# Reading an antibody interface with a DUF4224 protein

The target is a DUF4224 domain-containing protein from Xanthomonadales, possibly just one domain of it: MSIALTREEIADLTRCKLKAGQCAFLRKNGIRHYVDAHGWPVVTRAAVEGDHDQAQAPMRWKSNKAA

The starting binder is an antibody Fv: VH: EVQLLESGGGLVQPGGSLRLSCAASGIDNFYLYWLYWVRQAPGKGLEWIGSIGSWLPGTTYYADSAKGRFTISRDNSKNTLYLQMNSLRAEDTAVYYCARSRGVFSTFIGLWGQGTLVTVSS VL: DIQMTQSPSSLSASVGDRVTITCQASESVSSNRLAWYQQKPGKAPKLLIYRASSLESGVPSRFSGSGSGTDFTLTISSLQPEDFATYYCQQSSYSGDLTYTFGGGTKVEIK

The site combines a helical surface, including L13, F25 and V48, with the nearby loop residue I31 and an acidic stretch running from E49 to Q54. Binder residues carry H: for the heavy chain or L: for the light chain, and target residues have no prefix. Numbering is sequential along each chain, not by an antibody scheme. All structures and outcomes here are computed, not measured.

## The CDR-H3 tip and the light chain beside it

Q: H:F105, in CDR-H3, lies against L13, I31, A47 and V48, and shares a backbone hydrogen bond with G50. Is H:F105W predicted to be good or bad for binding?

A: Very bad. The complex can no longer be modelled with confidence. Tryptophan is also hydrophobic, but its double ring is probably too large for this patch.

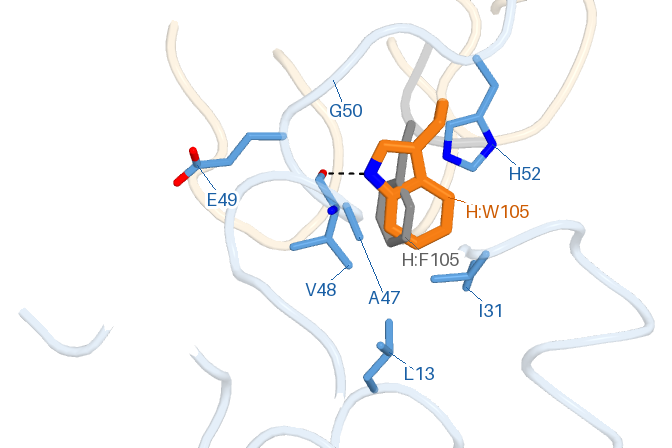
H:F105W near target L13, I31 and V48, with the old side chain gray, the new one orange and target residues blue. In every panel, a dashed line is a polar contact in that particular model; only those that persist from model to model count as bonds in the text.

Q: L:R51, in CDR-L2, rests on D53 and hydrogen-bonds to its backbone. Does L:R51K make a better binder in the model?

A: No, it is much the same. Lysine keeps the contact but loses the hydrogen bond, which therefore seems dispensable.

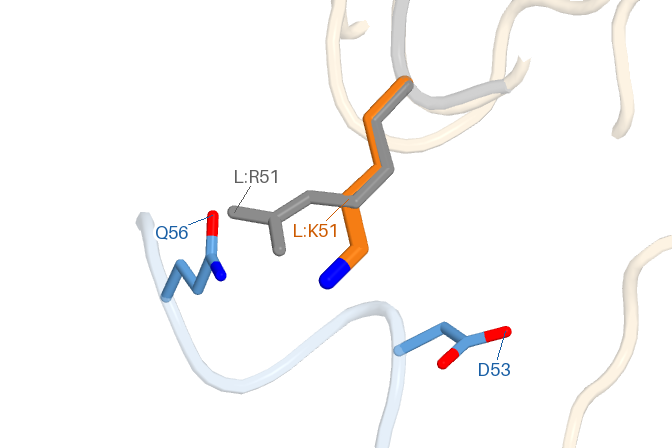
L:R51K with target D53 and Q56, the old binder superimposed on the new pose.

Q: H:N29, in CDR-H1, touches F25 and hydrogen-bonds to target N29. H:F108, in CDR-H3, and L:R51 meet D53, while L:Y94, in CDR-L3, grazes E49. Would H:N29D/H:F108N/L:R51Y/L:Y94K be expected to raise or lower binding?

A: Neither, most likely. H:D29 keeps F25 and forms a salt bridge with K28, H:N108 hydrogen-bonds to D51, L:Y51 rests on D51, and L:K94 brushes H52. L:N32 loses Q54. Gains and losses may cancel, and the starting design remains the running best.

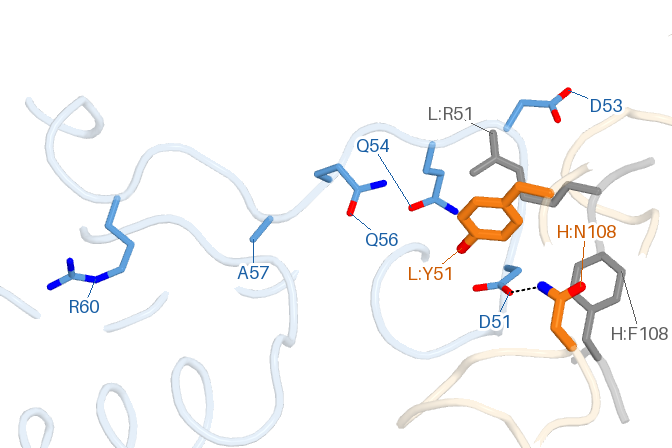
L:R51Y and H:F108N near target D51, D53 and Q54.

## CDR-H3 along the acidic stretch

Q: The ring of H:F108 lies on D53. Is the H:F108Y design predicted to bind more tightly or more loosely than the running best?

A: More tightly, and it becomes the running best. Tyrosine keeps D53 and adds packing and a hydrogen bond with Q54. The binder also shifts: H:V104 and H:F105 hydrogen-bond to H52 through their backbones but give up I31 and L13 respectively, H:Y31 settles against L13, and L:N32 leaves Q54. A ring tipped with a hydroxyl plausibly suits this polar stretch.

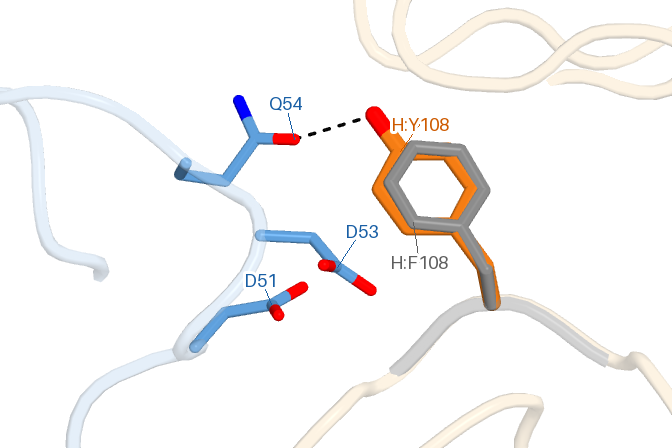
H:F108Y with target D51, D53 and Q54, the old binder superimposed on the new pose.

Q: In this pose, H:T107 touches D51 and hydrogen-bonds to it through both side chain and backbone. What is the computed verdict on H:T107L?

A: Unfavorable, with weaker predicted binding. Leucine still touches D51, but both hydrogen bonds go, and the binder shifts to bring H:V104 back to I31. A nonpolar contact apparently cannot repay those bonds.

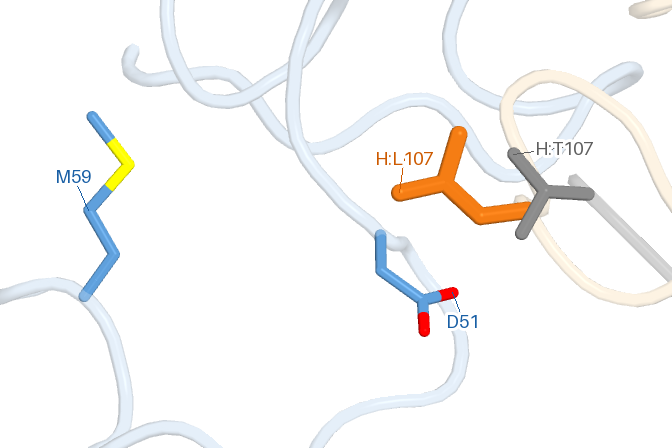
H:T107L near target D51 and M59.

## The helical surface and its surroundings

Q: In CDR-H1, H:Y31 touches L13 and R15 and hydrogen-bonds to the L13 backbone, while H:L32 lies on F25. H:F105 meets I31, V48 and H52, and framework residue L:Y50 meets D53. Should we expect H:Y31L/H:L32E/H:F105M/L:Y50L to be good or bad for binding?

A: Very bad, with no reliable pose predicted. Three aromatic rings disappear and a charge replaces the leucine facing F25. Any of these could hurt, and this design cannot separate them.

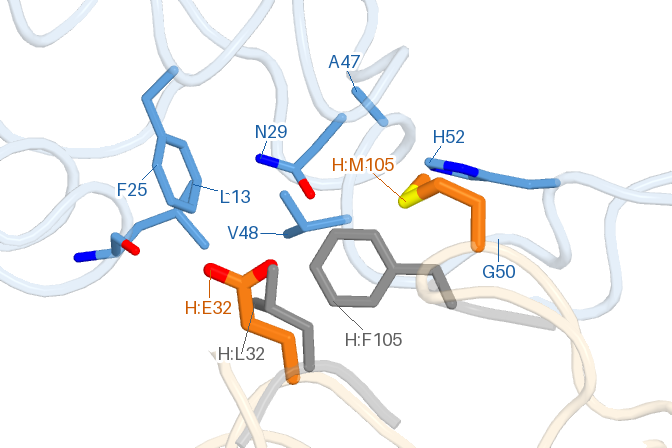
H:F105M and H:L32E near target L13, F25 and V48, the variant placed on the earlier design's pose.

Q: H:L56, in CDR-H2, only skims R45 and E49. H:F105 holds I31, V48 and H52, while H:S106 and L:R51 hydrogen-bond to D53. Does H:L56R/H:F105M/H:S106D/L:R51S improve predicted binding?

A: No, it makes it far worse. H:R56 gains a salt bridge to D12, but H:M105 keeps only I31 and V48, and H:D106 and L:S51 make no lasting contact. As the binder moves, H:R102 loses its salt bridge to D53. Adding a negative charge and removing a positive one beside D53 is a plausible cause, though no mutation is isolated.

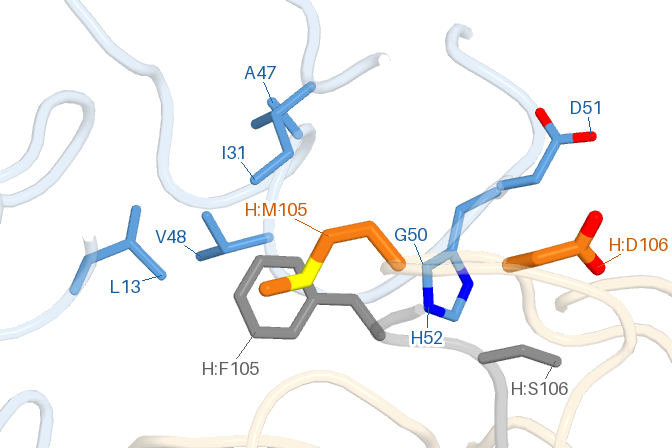
H:F105M and H:S106D near target I31, V48, D51 and H52.

Q: Consider H:L56 alone, with its faint contacts to R45 and E49. Would H:L56I be expected to raise or lower binding relative to the running best?

A: Neither; it would likely stay about level. The pose shifts, yet isoleucine only grazes E9, V48 and E49. So marginal a contact probably depends little on where the side chain branches.

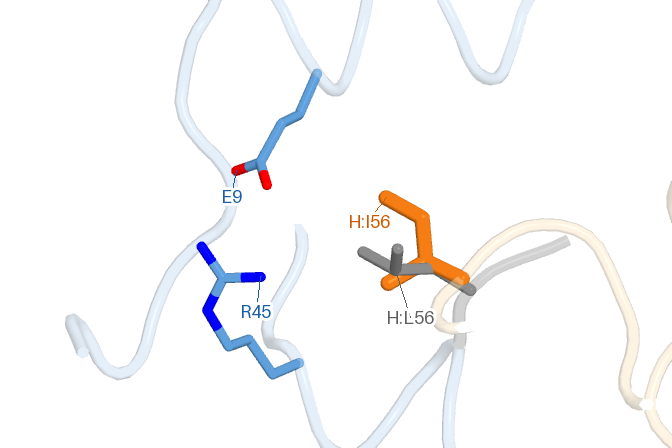
H:L56I near target E9 and R45.

## Around V48, E49 and I31

Q: H:W34, in CDR-H1, has no consistent contact with the target. Is the H:W34R design modelled as a tighter or a looser binder?

A: Looser. Arginine hydrogen-bonds to the E49 backbone, and the binder moves. H:V104 gains I31, H:F105 gains L13 and H:T107 gains G50. However, H:Y31 stops packing on L13, and both the H:R102 salt bridge to D53 and the H:V104 bond to H52 break. In this setting, the rearrangement seems to cost more than it brings.

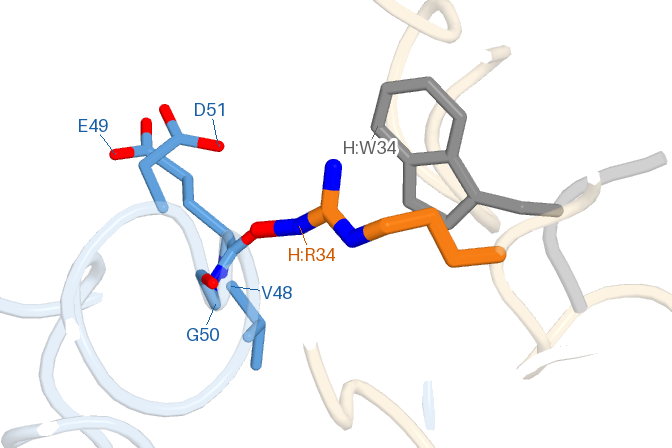
H:W34R near target V48, E49, G50 and D51.

Q: The running best still has H:F108Y as its only mutation. H:W34 and the CDR-H2 residue H:P57 make no stable contact, H:L56 skims R45 and E49, and the H:V104 backbone bonds to H52. What is the predicted verdict on H:W34R/H:L56I/H:P57F/H:V104A?

A: Favorable, with stronger computed binding, so all four are carried forward. H:R34 bonds to the E49 backbone, H:I56 brushes D12, H:F57 covers V48 and E49, and H:A104 sits against I31. In the shifted pose, H:L32 gains I31, H:F105 regains L13 and L:Y94 meets G50. H:W55 stops packing on D12, and the backbone bonds from H:F105 to H52 and H:T107 to D51 go.

Broader hydrophobic packing may explain the gain. Since H:W34R alone hurts and H:L56I alone is neutral, H:P57F and H:V104A are candidates, but the credit belongs to the combination.

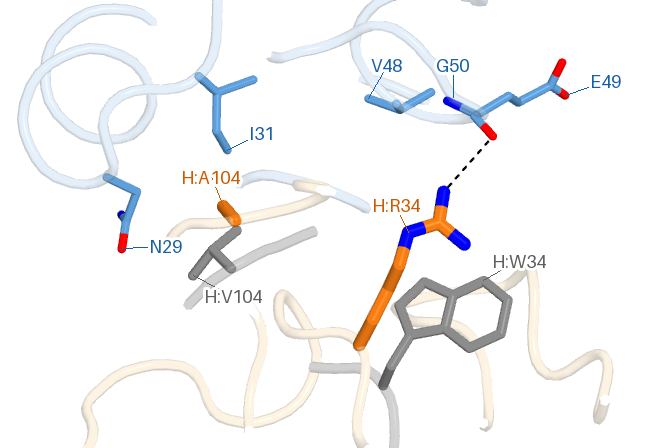
H:V104A and H:W34R near target N29, I31, V48 and E49.

Q: H:L32 now nestles among F25, N29 and I31. Is H:L32Y good or bad for predicted binding?

A: Very bad, and the model finds no convincing placement for the binder. The space that accommodates leucine is probably too tight for a rigid ring and its hydroxyl.

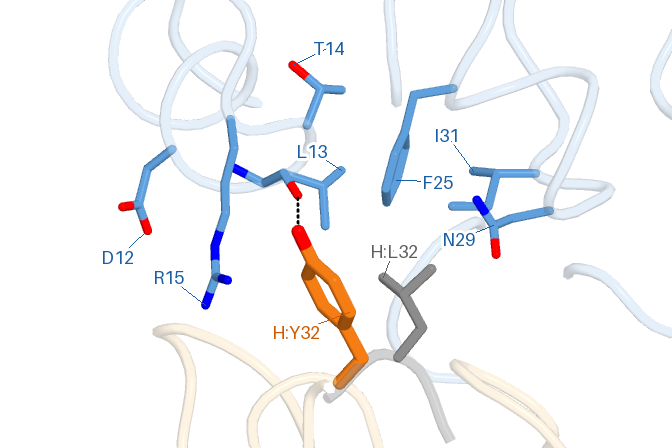
H:L32Y near target L13, F25, N29 and I31.

## The polar side of the interface

Q: L:S31, in CDR-L1, is just within reach of Q54. Does L:S31K make a better binder by prediction?

A: No, it makes no real difference. Lysine finds no lasting partner, and H:F105 loses its contact with H52. A positive charge seems to add little unless it reaches an acidic group.

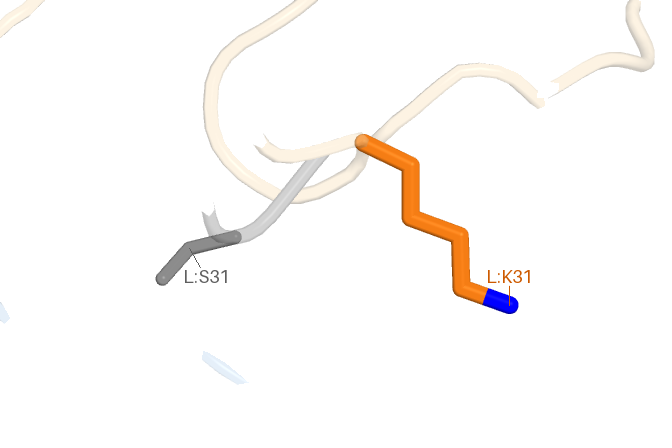
L:S31K, the old binder superimposed on the new pose, with no target residue close enough to draw.

Q: In the running best, H:T107 rests on G50. Would H:T107L be expected to raise or lower binding here?

A: Raise it, most likely, and this design becomes the running best. Leucine lies against D51, and L:R33, in CDR-L1, adds packing on that same residue. Earlier, this mutation cost hydrogen bonds to D51. Here threonine has none to lose, which probably lets the larger side chain pay off.

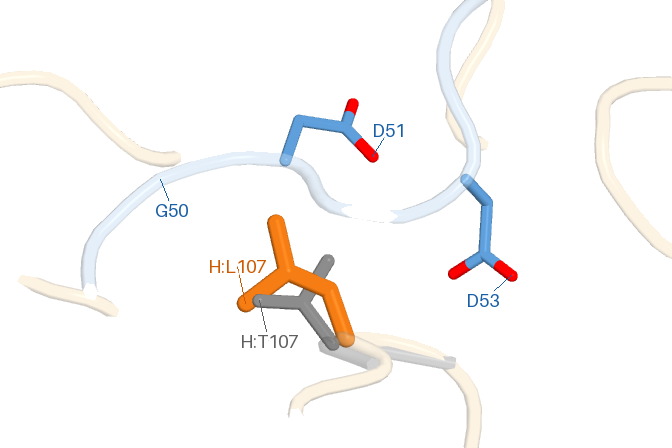
H:T107L near target G50, D51 and D53.

Q: H:Y31 holds L13 and R15, H:L107 lies on D51, and H:S106 and L:R51 hydrogen-bond to D53. Is H:Y31D/H:S106N/H:L107Y/L:R51N a tighter or a looser binder in the model?

A: Far looser, with no dependable pose. The design disturbs both the helical surface and the acidic stretch, so the blame cannot be placed on one mutation.

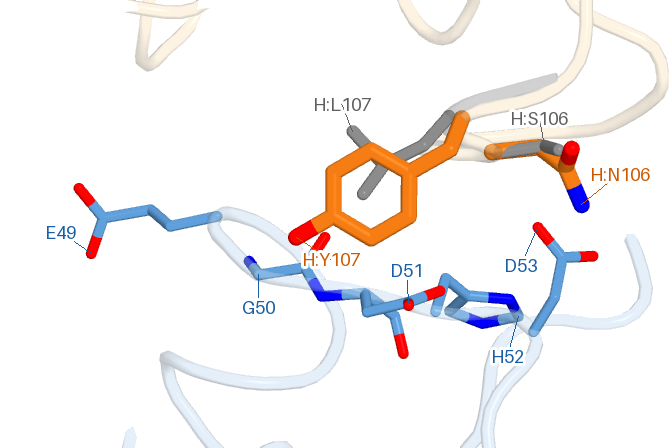
H:L107Y and H:S106N near target E49 through D53, the variant placed on the earlier design's pose.

Q: L:D97, in CDR-L3, makes no regular contact with the target. What is the computed verdict on L:D97N?

A: Indifferent, with no real change in predicted binding. Asparagine makes no regular contact either, so the removed charge is probably too remote to matter.

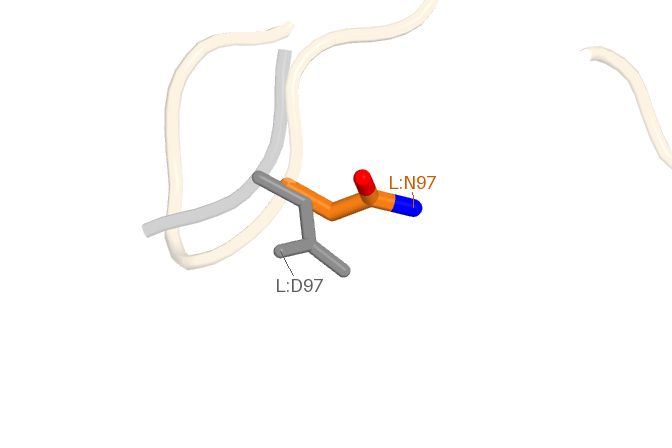
L:D97N, with no target residue close enough to draw.

Q: L:R33 lies against D51 and forms a salt bridge with it. Is L:R33Y expected to be good or bad for binding?

A: Very bad. Tyrosine hydrogen-bonds to D51, but the salt bridge is gone, and L:Y94 loses its hydrogen bond to the E49 backbone. A neutral hydroxyl appears to be a poor substitute for a positive charge here.

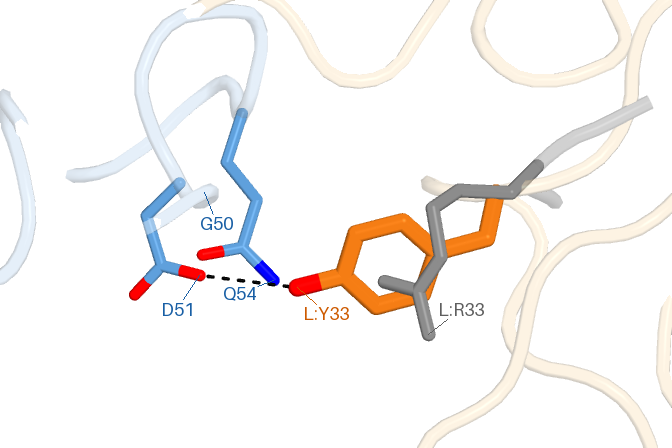
L:R33Y near target G50, D51 and Q54.

## What this target wants

The best design overall carries H:W34R/H:L56I/H:P57F/H:V104A/H:T107L/H:F108Y. It is predicted to bind far better than the start, with moderate confidence in the modelled interface.

Its sequence is: VH: EVQLLESGGGLVQPGGSLRLSCAASGIDNFYLYRLYWVRQAPGKGLEWIGSIGSWIFGTTYYADSAKGRFTISRDNSKNTLYLQMNSLRAEDTAVYYCARSRGAFSLYIGLWGQGTLVTVSS VL: DIQMTQSPSSLSASVGDRVTITCQASESVSSNRLAWYQQKPGKAPKLLIYRASSLESGVPSRFSGSGSGTDFTLTISSLQPEDFATYYCQQSSYSGDLTYTFGGGTKVEIK

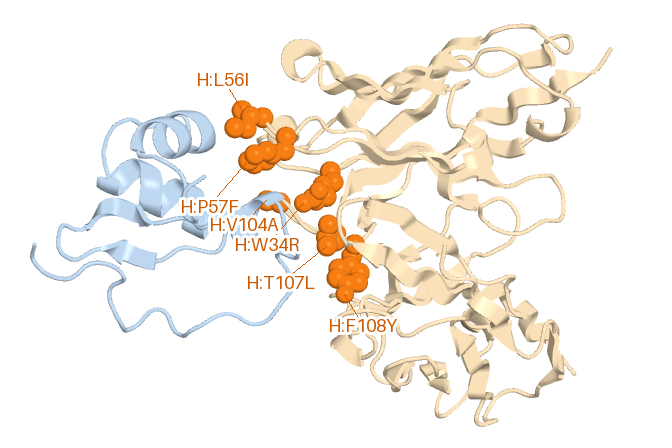
The final complex, with the target pale blue, the binder pale orange and side chains that differ from the start as orange spheres.

On the hydrophobic side, the predictions favor a close fit: H:F105 against L13, I31 and V48, and H:L32 against F25 and I31. Enlarging these to tryptophan and tyrosine, respectively, is heavily penalized. H:Y31 and H:W55 supply aromatic packing and hydrogen bonds around D12 and L13, though neither is tested alone. H:F57 over V48 and the small H:A104 beside I31 are supported as part of a set with H:R34 and H:I56.

Along the acidic stretch, the predictions favor positive charges with direct partners, above all L:R33 at D51. H:R102 and H:S106 engage D53, where tyrosine is preferred to phenylalanine at H:108. Leucine suits H:107 in the pose where threonine makes no hydrogen bonds to D51. The conservative swaps at L:51 and H:56, and the peripheral ones at L:31 and L:97, matter little.

The predictions argue against crowding the hydrophobic patch, removing the charge that pairs with D51, and assuming that a mutation keeps its effect once the pose has moved.